The surface covered by this 93-residue minibinder is a patch of helix, strand and loop on a rhodanese domain-containing protein from rosids. Nonpolar and aromatic side chains lie there beside a pair of arginines.

Target sequence: MGSLDKSTGAEVVTVDVKATKGLLESGYTYLDVRTVEEYNKGHVDGEKIFNIPYLFNTPEGRVKNPNFLKEVSGVCKEEDKLLVGCQSGVRSLYATADLLSAGFKDVSNVGGGYLAWTENVFPVKIEKKERDEL

Starting binder: SEAARRRIMELYKMMMRRAMKILMEYRRARREGGKKFDIEDVKEYLDDLPDVEFFLAREDIPEEEKEEFRKMFEELKEIMKKVLKEAKKEEKQ

Structure prediction before any mutation:
Amino acid sequence: MGSLDKSTGAEVVTVDVKATKGLLESGYTYLDVRTVEEYNKGHVDGEKIFNIPYLFNTPEGRVKNPNFLKEVSGVCKEEDKLLVGCQSGVRSLYATADLLSAGFKDVSNVGGGYLAWTENVFPVKIEKKERDEL
Amino acid sequence: SEAARRRIMELYKMMMRRAMKILMEYRRARREGGKKFDIEDVKEYLDDLPDVEFFLAREDIPEEEKEEFRKMFEELKEIMKKVLKEAKKEEKQ
């Protein structure tokens, strides 16, 4: 509970998908916080792409991934330049806030998310083989 | 807290801009006659609302303020539900 409000007022910066595409081409890391099932159906294509879910779907509703920060720290360092995206920008707004509160220094939310990315016909990749586990 | 209020307001701005874009595209499609309005945009909008509530309910702000934000999101929801209903009738025609 406290991590959302322990921030010293750090403001979440949201960038659009056109800016995101340019930043990824310049070496930024894309952190896809959608579920594994969503990711496998299609995701942003690029050189530094990681999928670490922020929320899980359960029969009782949404549940936060309790290991989110630990998992991100396993693949990213606090000084890395991160773009955080989800399907539409909702989950990733909160994931970005958590990362900033945890000490990550350059983290931006991708507004419009994967939906906007595909609307702009930007490059995608599909991870078809794991879909049987849906 | 002030950070929590800013996050919720940013979320609202994102959802409002998205709703306005959908509404403009719907109105344009109706005006131009031979138009393709992508009903999936509305469905996806509505599918995000449980996540919006999940996060709003857990923000560190007074319940009275949460309820004010809920009313704001509900206004957008009702506009989108109306668009969805009208767009579905036009597909059946």

All structures and outcomes here are computed rather than measured, so real binding may differ.

At the start, Arg7 and Leu11 of the binder's first helix rest on the target helix bearing Val90, Leu93 and Tyr94. From the binder's second helix, Phe55 lies among target Tyr54, Leu55, Val90, Arg91 and Tyr94, while Asp51 forms salt bridges with target Arg62 and Arg91.

The first mutant carries R18E and D48E, and predicted affinity is essentially unchanged. Position 18, in the first helix, gives up only glancing contacts with target Ser88 and Leu115. In the second helix, Glu48 keeps the aspartate's hydrogen bond to target Ser88 and adds a salt bridge to Arg91, yet the pair brings no net gain and is dropped.

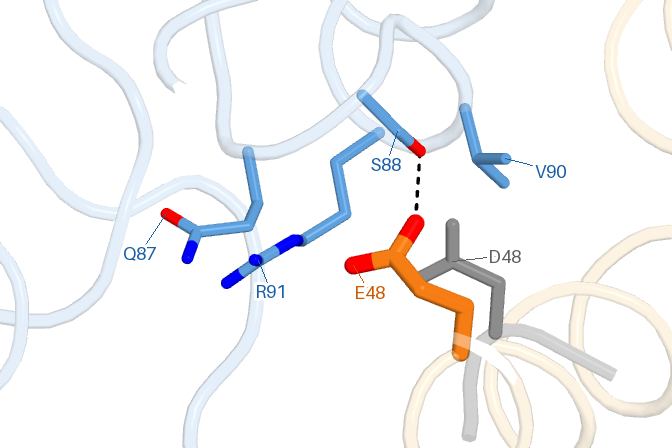
D48E beside target Ser88 and Arg91, with the old side chain gray, the new one orange and target residues blue. In every panel, a dashed line is a polar contact in that particular model; some don't hold up in repeat predictions, and the text doesn't count them.

F54Y is predicted to be harmless. Either ring at this second-helix position lies against target Leu55 and Arg62. The new hydroxyl hydrogen-bonds to the backbone of target Lys64 without evident benefit, so the starting design stays.

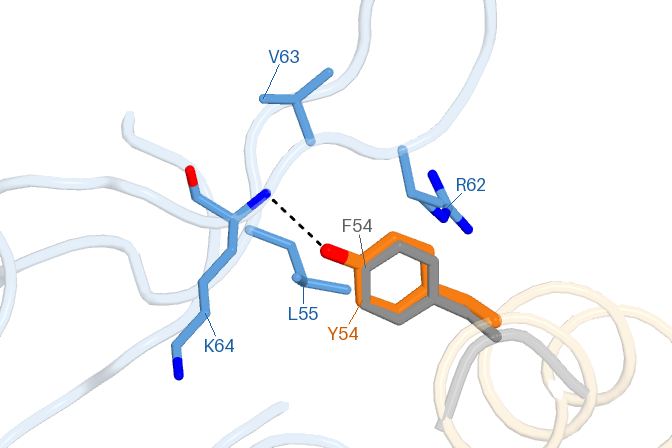
F54Y with target Leu55, Arg62 and Lys64.

Combining D51Y and F55Y gives a far poorer predicted binder. It cannot be placed reliably on the target, so its contacts are unknown. Losing the charge of Asp51 and adding a hydroxyl to the closely surrounded Phe55 are both plausible causes.

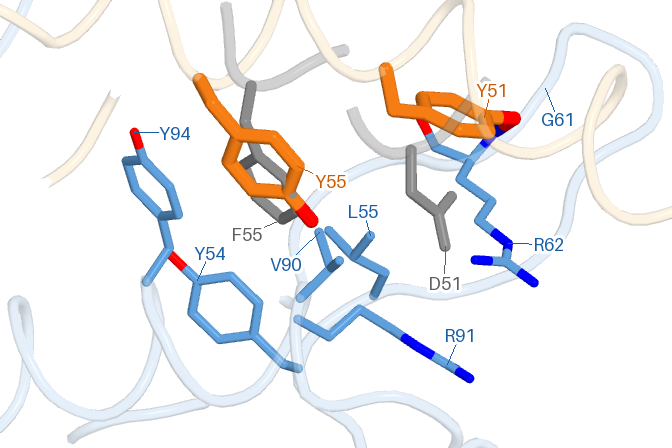
D51Y and F55Y with target Leu55, Arg62, Arg91 and Tyr94.

E59D, in a binder loop, is predicted to destabilize the complex greatly. Glu59 leans on target Tyr94 and hydrogen-bonds to it, whereas aspartate hardly reaches it. The binder's Val52 and Phe54 also lose touch with target Val90 and Arg62, respectively. With the charge unchanged, side-chain length is the likely issue.

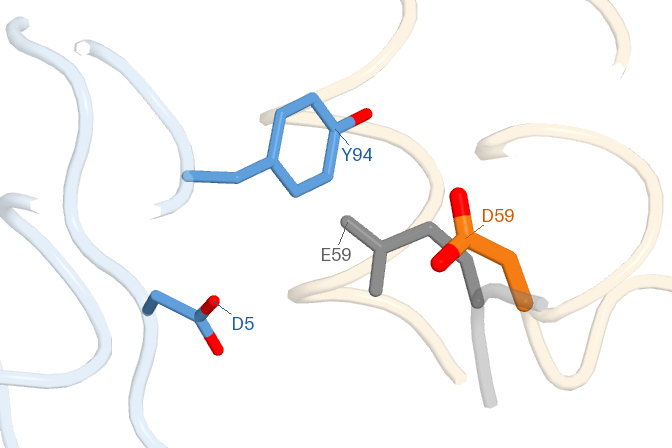
E59D with target Asp5 and Tyr94.

With V52I and I61L, predicted affinity rises. Position 52, in the second helix, meets target Val90 before and after, while loop position 61 has no lasting target contact in either form. Isoleucine's extra carbon may improve the nonpolar fit, but neither mutation is tested alone. Both are carried forward in the best design so far.

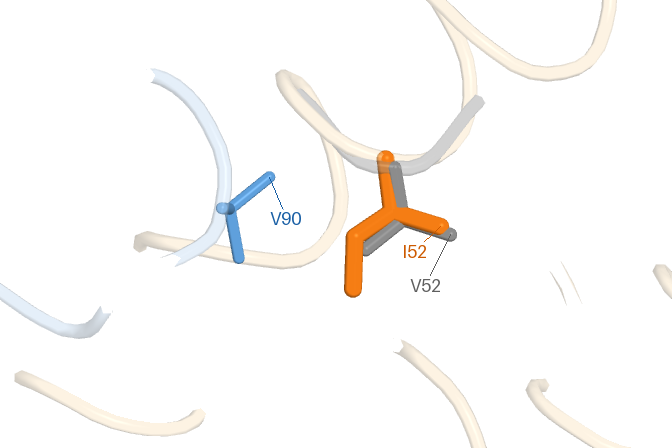
V52I with target Val90.

Adding K21P makes predicted affinity fall sharply. The salt bridge from Lys21 to target Glu119 disappears, the binder shifts, and its Phe54 parts from target Arg62. Proline lacks the backbone hydrogen-bond donor that a helix relies on, so distortion of the first helix may compound the lost charge.

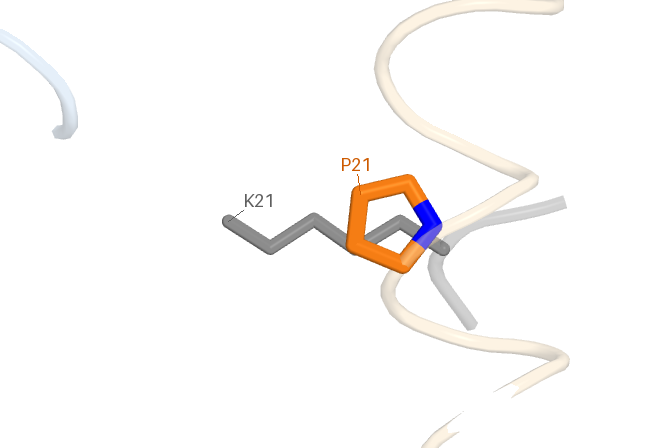
K21P, with the old binder laid onto the new pose and no target residue near enough to draw.

K13N makes no appreciable difference to predicted binding. Neither lysine nor asparagine holds on to the target from this first-helix position, which probably explains the tolerance. The mutation is not kept.

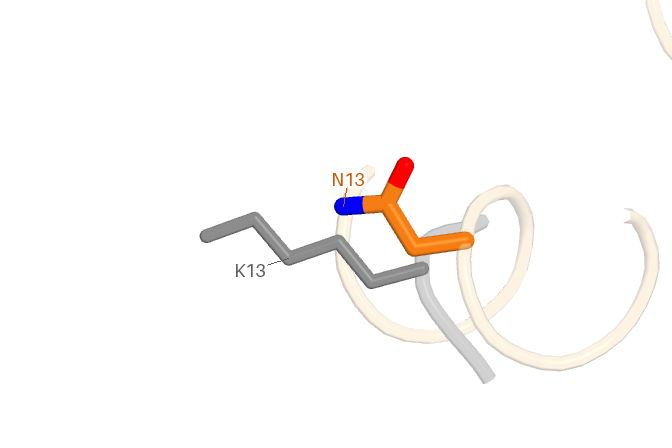
K13N, with no target residue near enough to draw.

P50L is predicted to stabilize the complex. Proline only brushes target Arg62, but leucine settles against it. Binder Asp47 gains a salt bridge to that arginine and binder Arg7 reaches target Leu93, although binder Met14 leaves target Gly89. The benefit could come from leucine's contact or from ridding the second helix of a proline. This mutant becomes the best design so far.

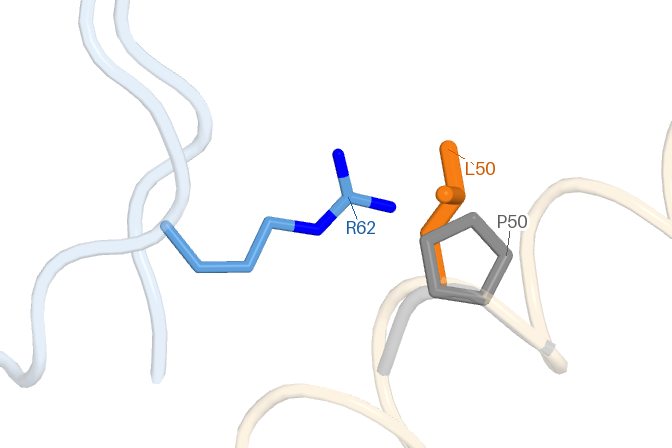
P50L with target Arg62.

On that background, I8M with F54Y leaves predicted affinity about level. In the first helix, methionine makes fuller contact with target Tyr94 than isoleucine does. Binder Phe54 by now touches target Lys64 as well as Leu55 and Arg62, and tyrosine retains only the latter two. Neither mutation is adopted.

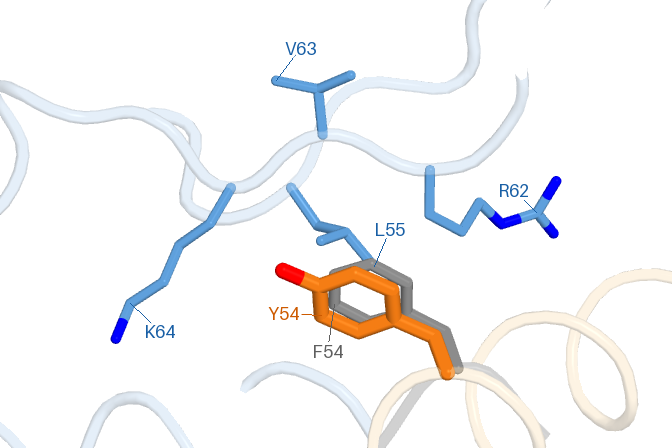
F54Y with target Leu55, Arg62, Val63 and Lys64.

Pairing R5Y with F54Y is predicted to be neutral. Position 5, in the first helix, stays clear of the target as either residue, and the binder's Tyr54 again rests on target Leu55 and Arg62. The best design so far is unchanged.

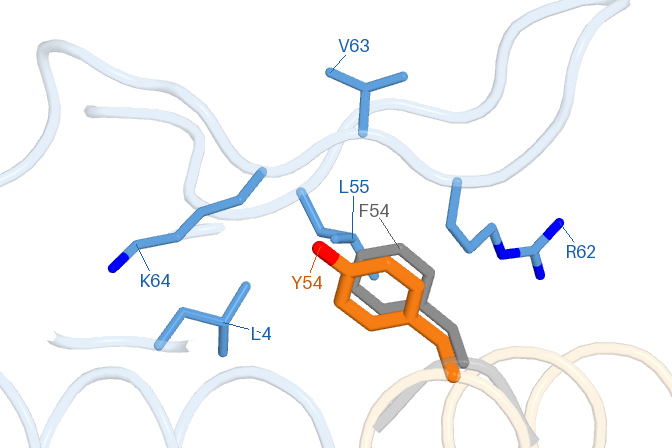
F54Y with target Leu4, Leu55, Arg62 and Lys64.

The mutant with E10A and D48R is a poorer predicted binder. Alanine removes a hydrogen bond from the first helix to target Thr14. Arg48 trades the aspartate's hydrogen bond to target Ser88 and contact with Val90 for a salt bridge to Glu38 and packing against Gln87 and Ser88. It also brings positive charge close to target Arg62 and Arg91. Repulsion, the lost hydrogen bonds, or both may outweigh the gains.

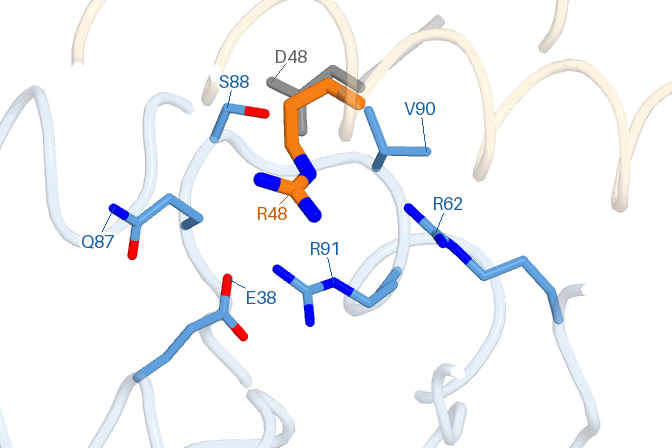
D48R with target Glu38, Arg62, Ser88 and Arg91.

F54Y alone, now on the best design so far, again leaves predicted binding much the same. The ring keeps target Leu55 and Arg62 while releasing Lys64, suggesting that the shared aromatic packing is what counts. Phenylalanine stays.

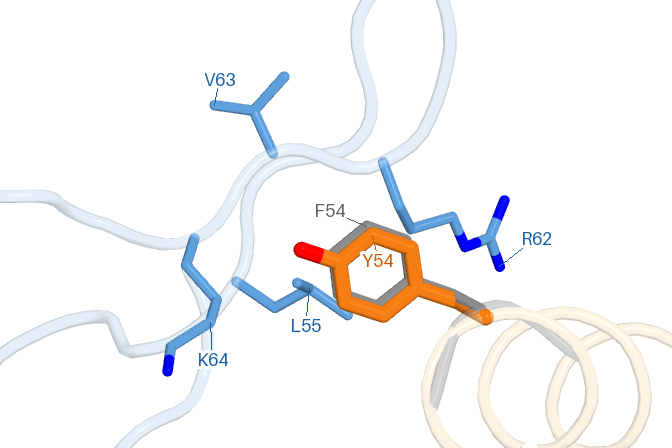
F54Y beside target Leu55, Arg62 and Lys64.

Together, E10H and F54H are predicted to be harmful. His10 loses the hydrogen bond to target Thr14 and merely grazes Leu93, while the smaller, more polar His54 keeps none of phenylalanine's contacts. Target Arg62 also exchanges binder Asp47 and Leu50 for Asp48. Either mutation could be responsible.

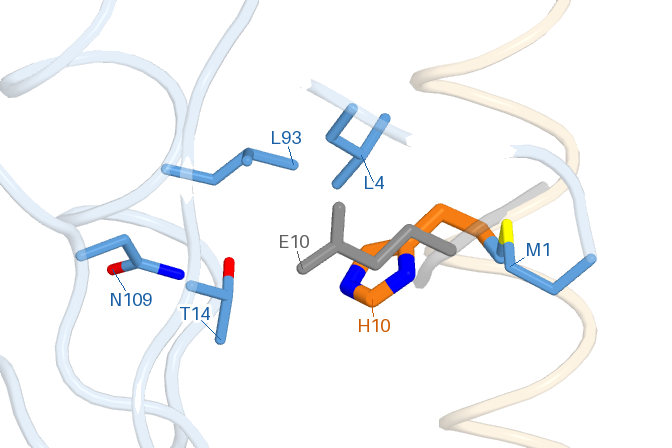
E10H with target Thr14, Leu93 and Asn109.

Predicted affinity falls steeply with A3M and F55Y. Near the start of the first helix, Met3 replaces a faint contact with target Thr8 by packing against Ala10 and Glu11. Binder Tyr55, however, holds only target Val90 and Tyr94, losing Tyr54, Leu55 and Arg91. A hydroxyl may fit poorly in this enclosed site, though F55Y is not isolated here.

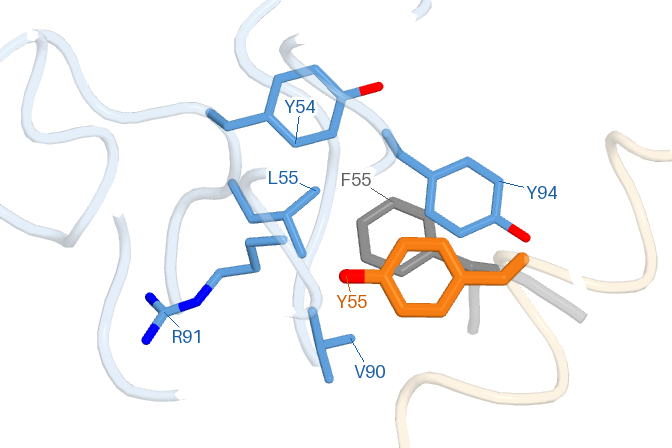
F55Y with target Tyr54, Leu55, Val90, Arg91 and Tyr94.

D51F yields a much poorer predicted binder. The ring touches target Leu55, Arg62, Val90 and Arg91, but cannot form the aspartate's salt bridges to the two arginines, and binder Leu50 loses contact with target Arg62. Broader packing appears to be no substitute for complementary charge.

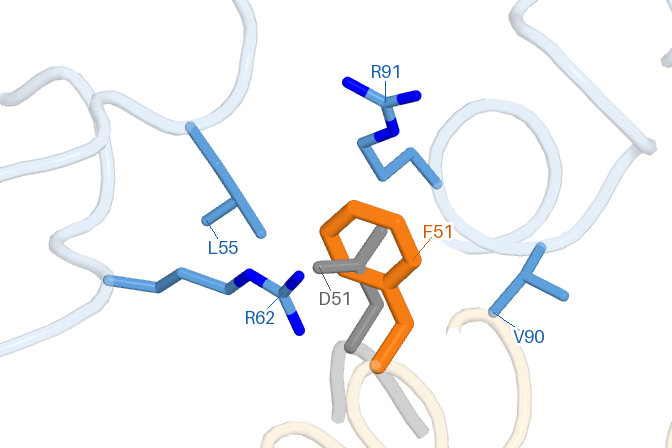
D51F with target Leu55, Arg62, Val90 and Arg91.

R6Q and R7Y, neighbors in the first helix, are predicted to destabilize the complex severely. Gln6 loses the arginine's salt bridge to target Glu11. Position 7 leaves target Leu93 and Tyr94, and the tyrosine hydrogen-bonds instead to target Asn109 and the backbone of Gly89. The whole binder sits differently, so these bonds belong to another, apparently less favorable arrangement.

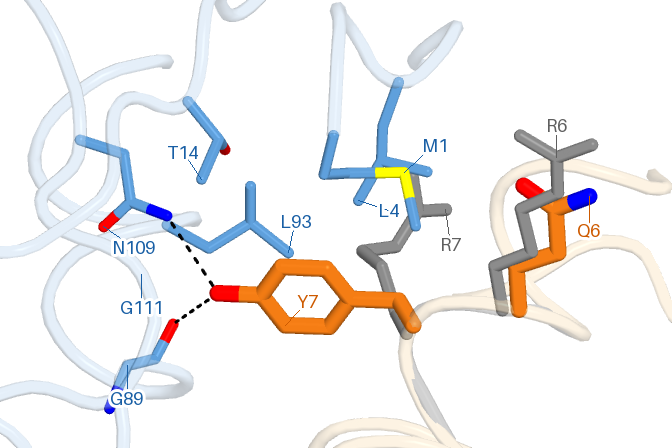
R6Q and R7Y with target Gly89, Leu93 and Asn109, the old binder laid onto the new pose.

L50A is predicted to be harmless and is not kept. Alanine scarcely meets target Arg62, so leucine's contact there seems dispensable. The earlier gain from P50L therefore probably owes more to replacing proline with a helix-friendly residue.

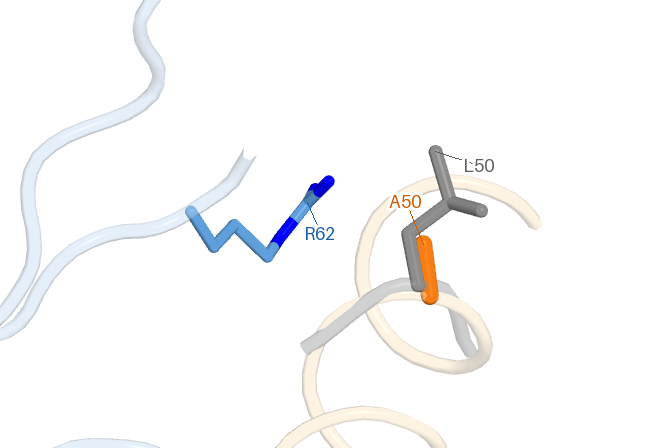
L50A with target Arg62.

The best design overall carries P50L, V52I and I61L, and is a far better predicted binder than the start, with a confidently modelled interface.

Final binder: SEAARRRIMELYKMMMRRAMKILMEYRRARREGGKKFDIEDVKEYLDDLLDIEFFLAREDLPEEEKEEFRKMFEELKEIMKKVLKEAKKEEKQ

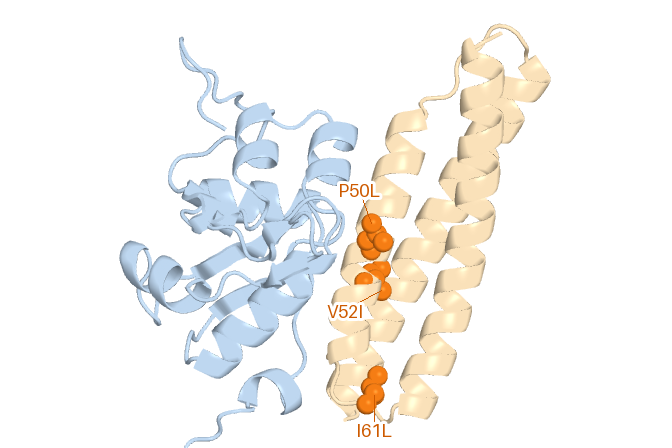
The final complex, with the target pale blue, the binder pale orange and side chains that differ from the start as orange spheres.

The predictions favor a binder whose second helix meets the target's arginines with acid and its nonpolar patch with hydrophobic side chains. That means aspartate at binder position 51 for target Arg62 and Arg91, with further acids at 47 and 48. It also means phenylalanine at 55, phenylalanine or tyrosine at 54, and leucine or alanine at 50. Isoleucine at 52, against target Val90, is favored in company with binder Leu61, and position 59 needs glutamate's reach to target Tyr94. Along the first helix, the favored design keeps Arg6, Glu10 and Lys21 as polar partners for target Glu11, Thr14 and Glu119, with binder Arg7 and Leu11 lying on the target helix.

The predictions argue against proline at helical positions 21 and 50, an aromatic ring at 51 and a shorter acid at 59. Arginine at 48, histidine at 54, tyrosine at 55 and the replacements tried at 6, 7 and 10 also look unfavorable, though that evidence comes only from paired mutations.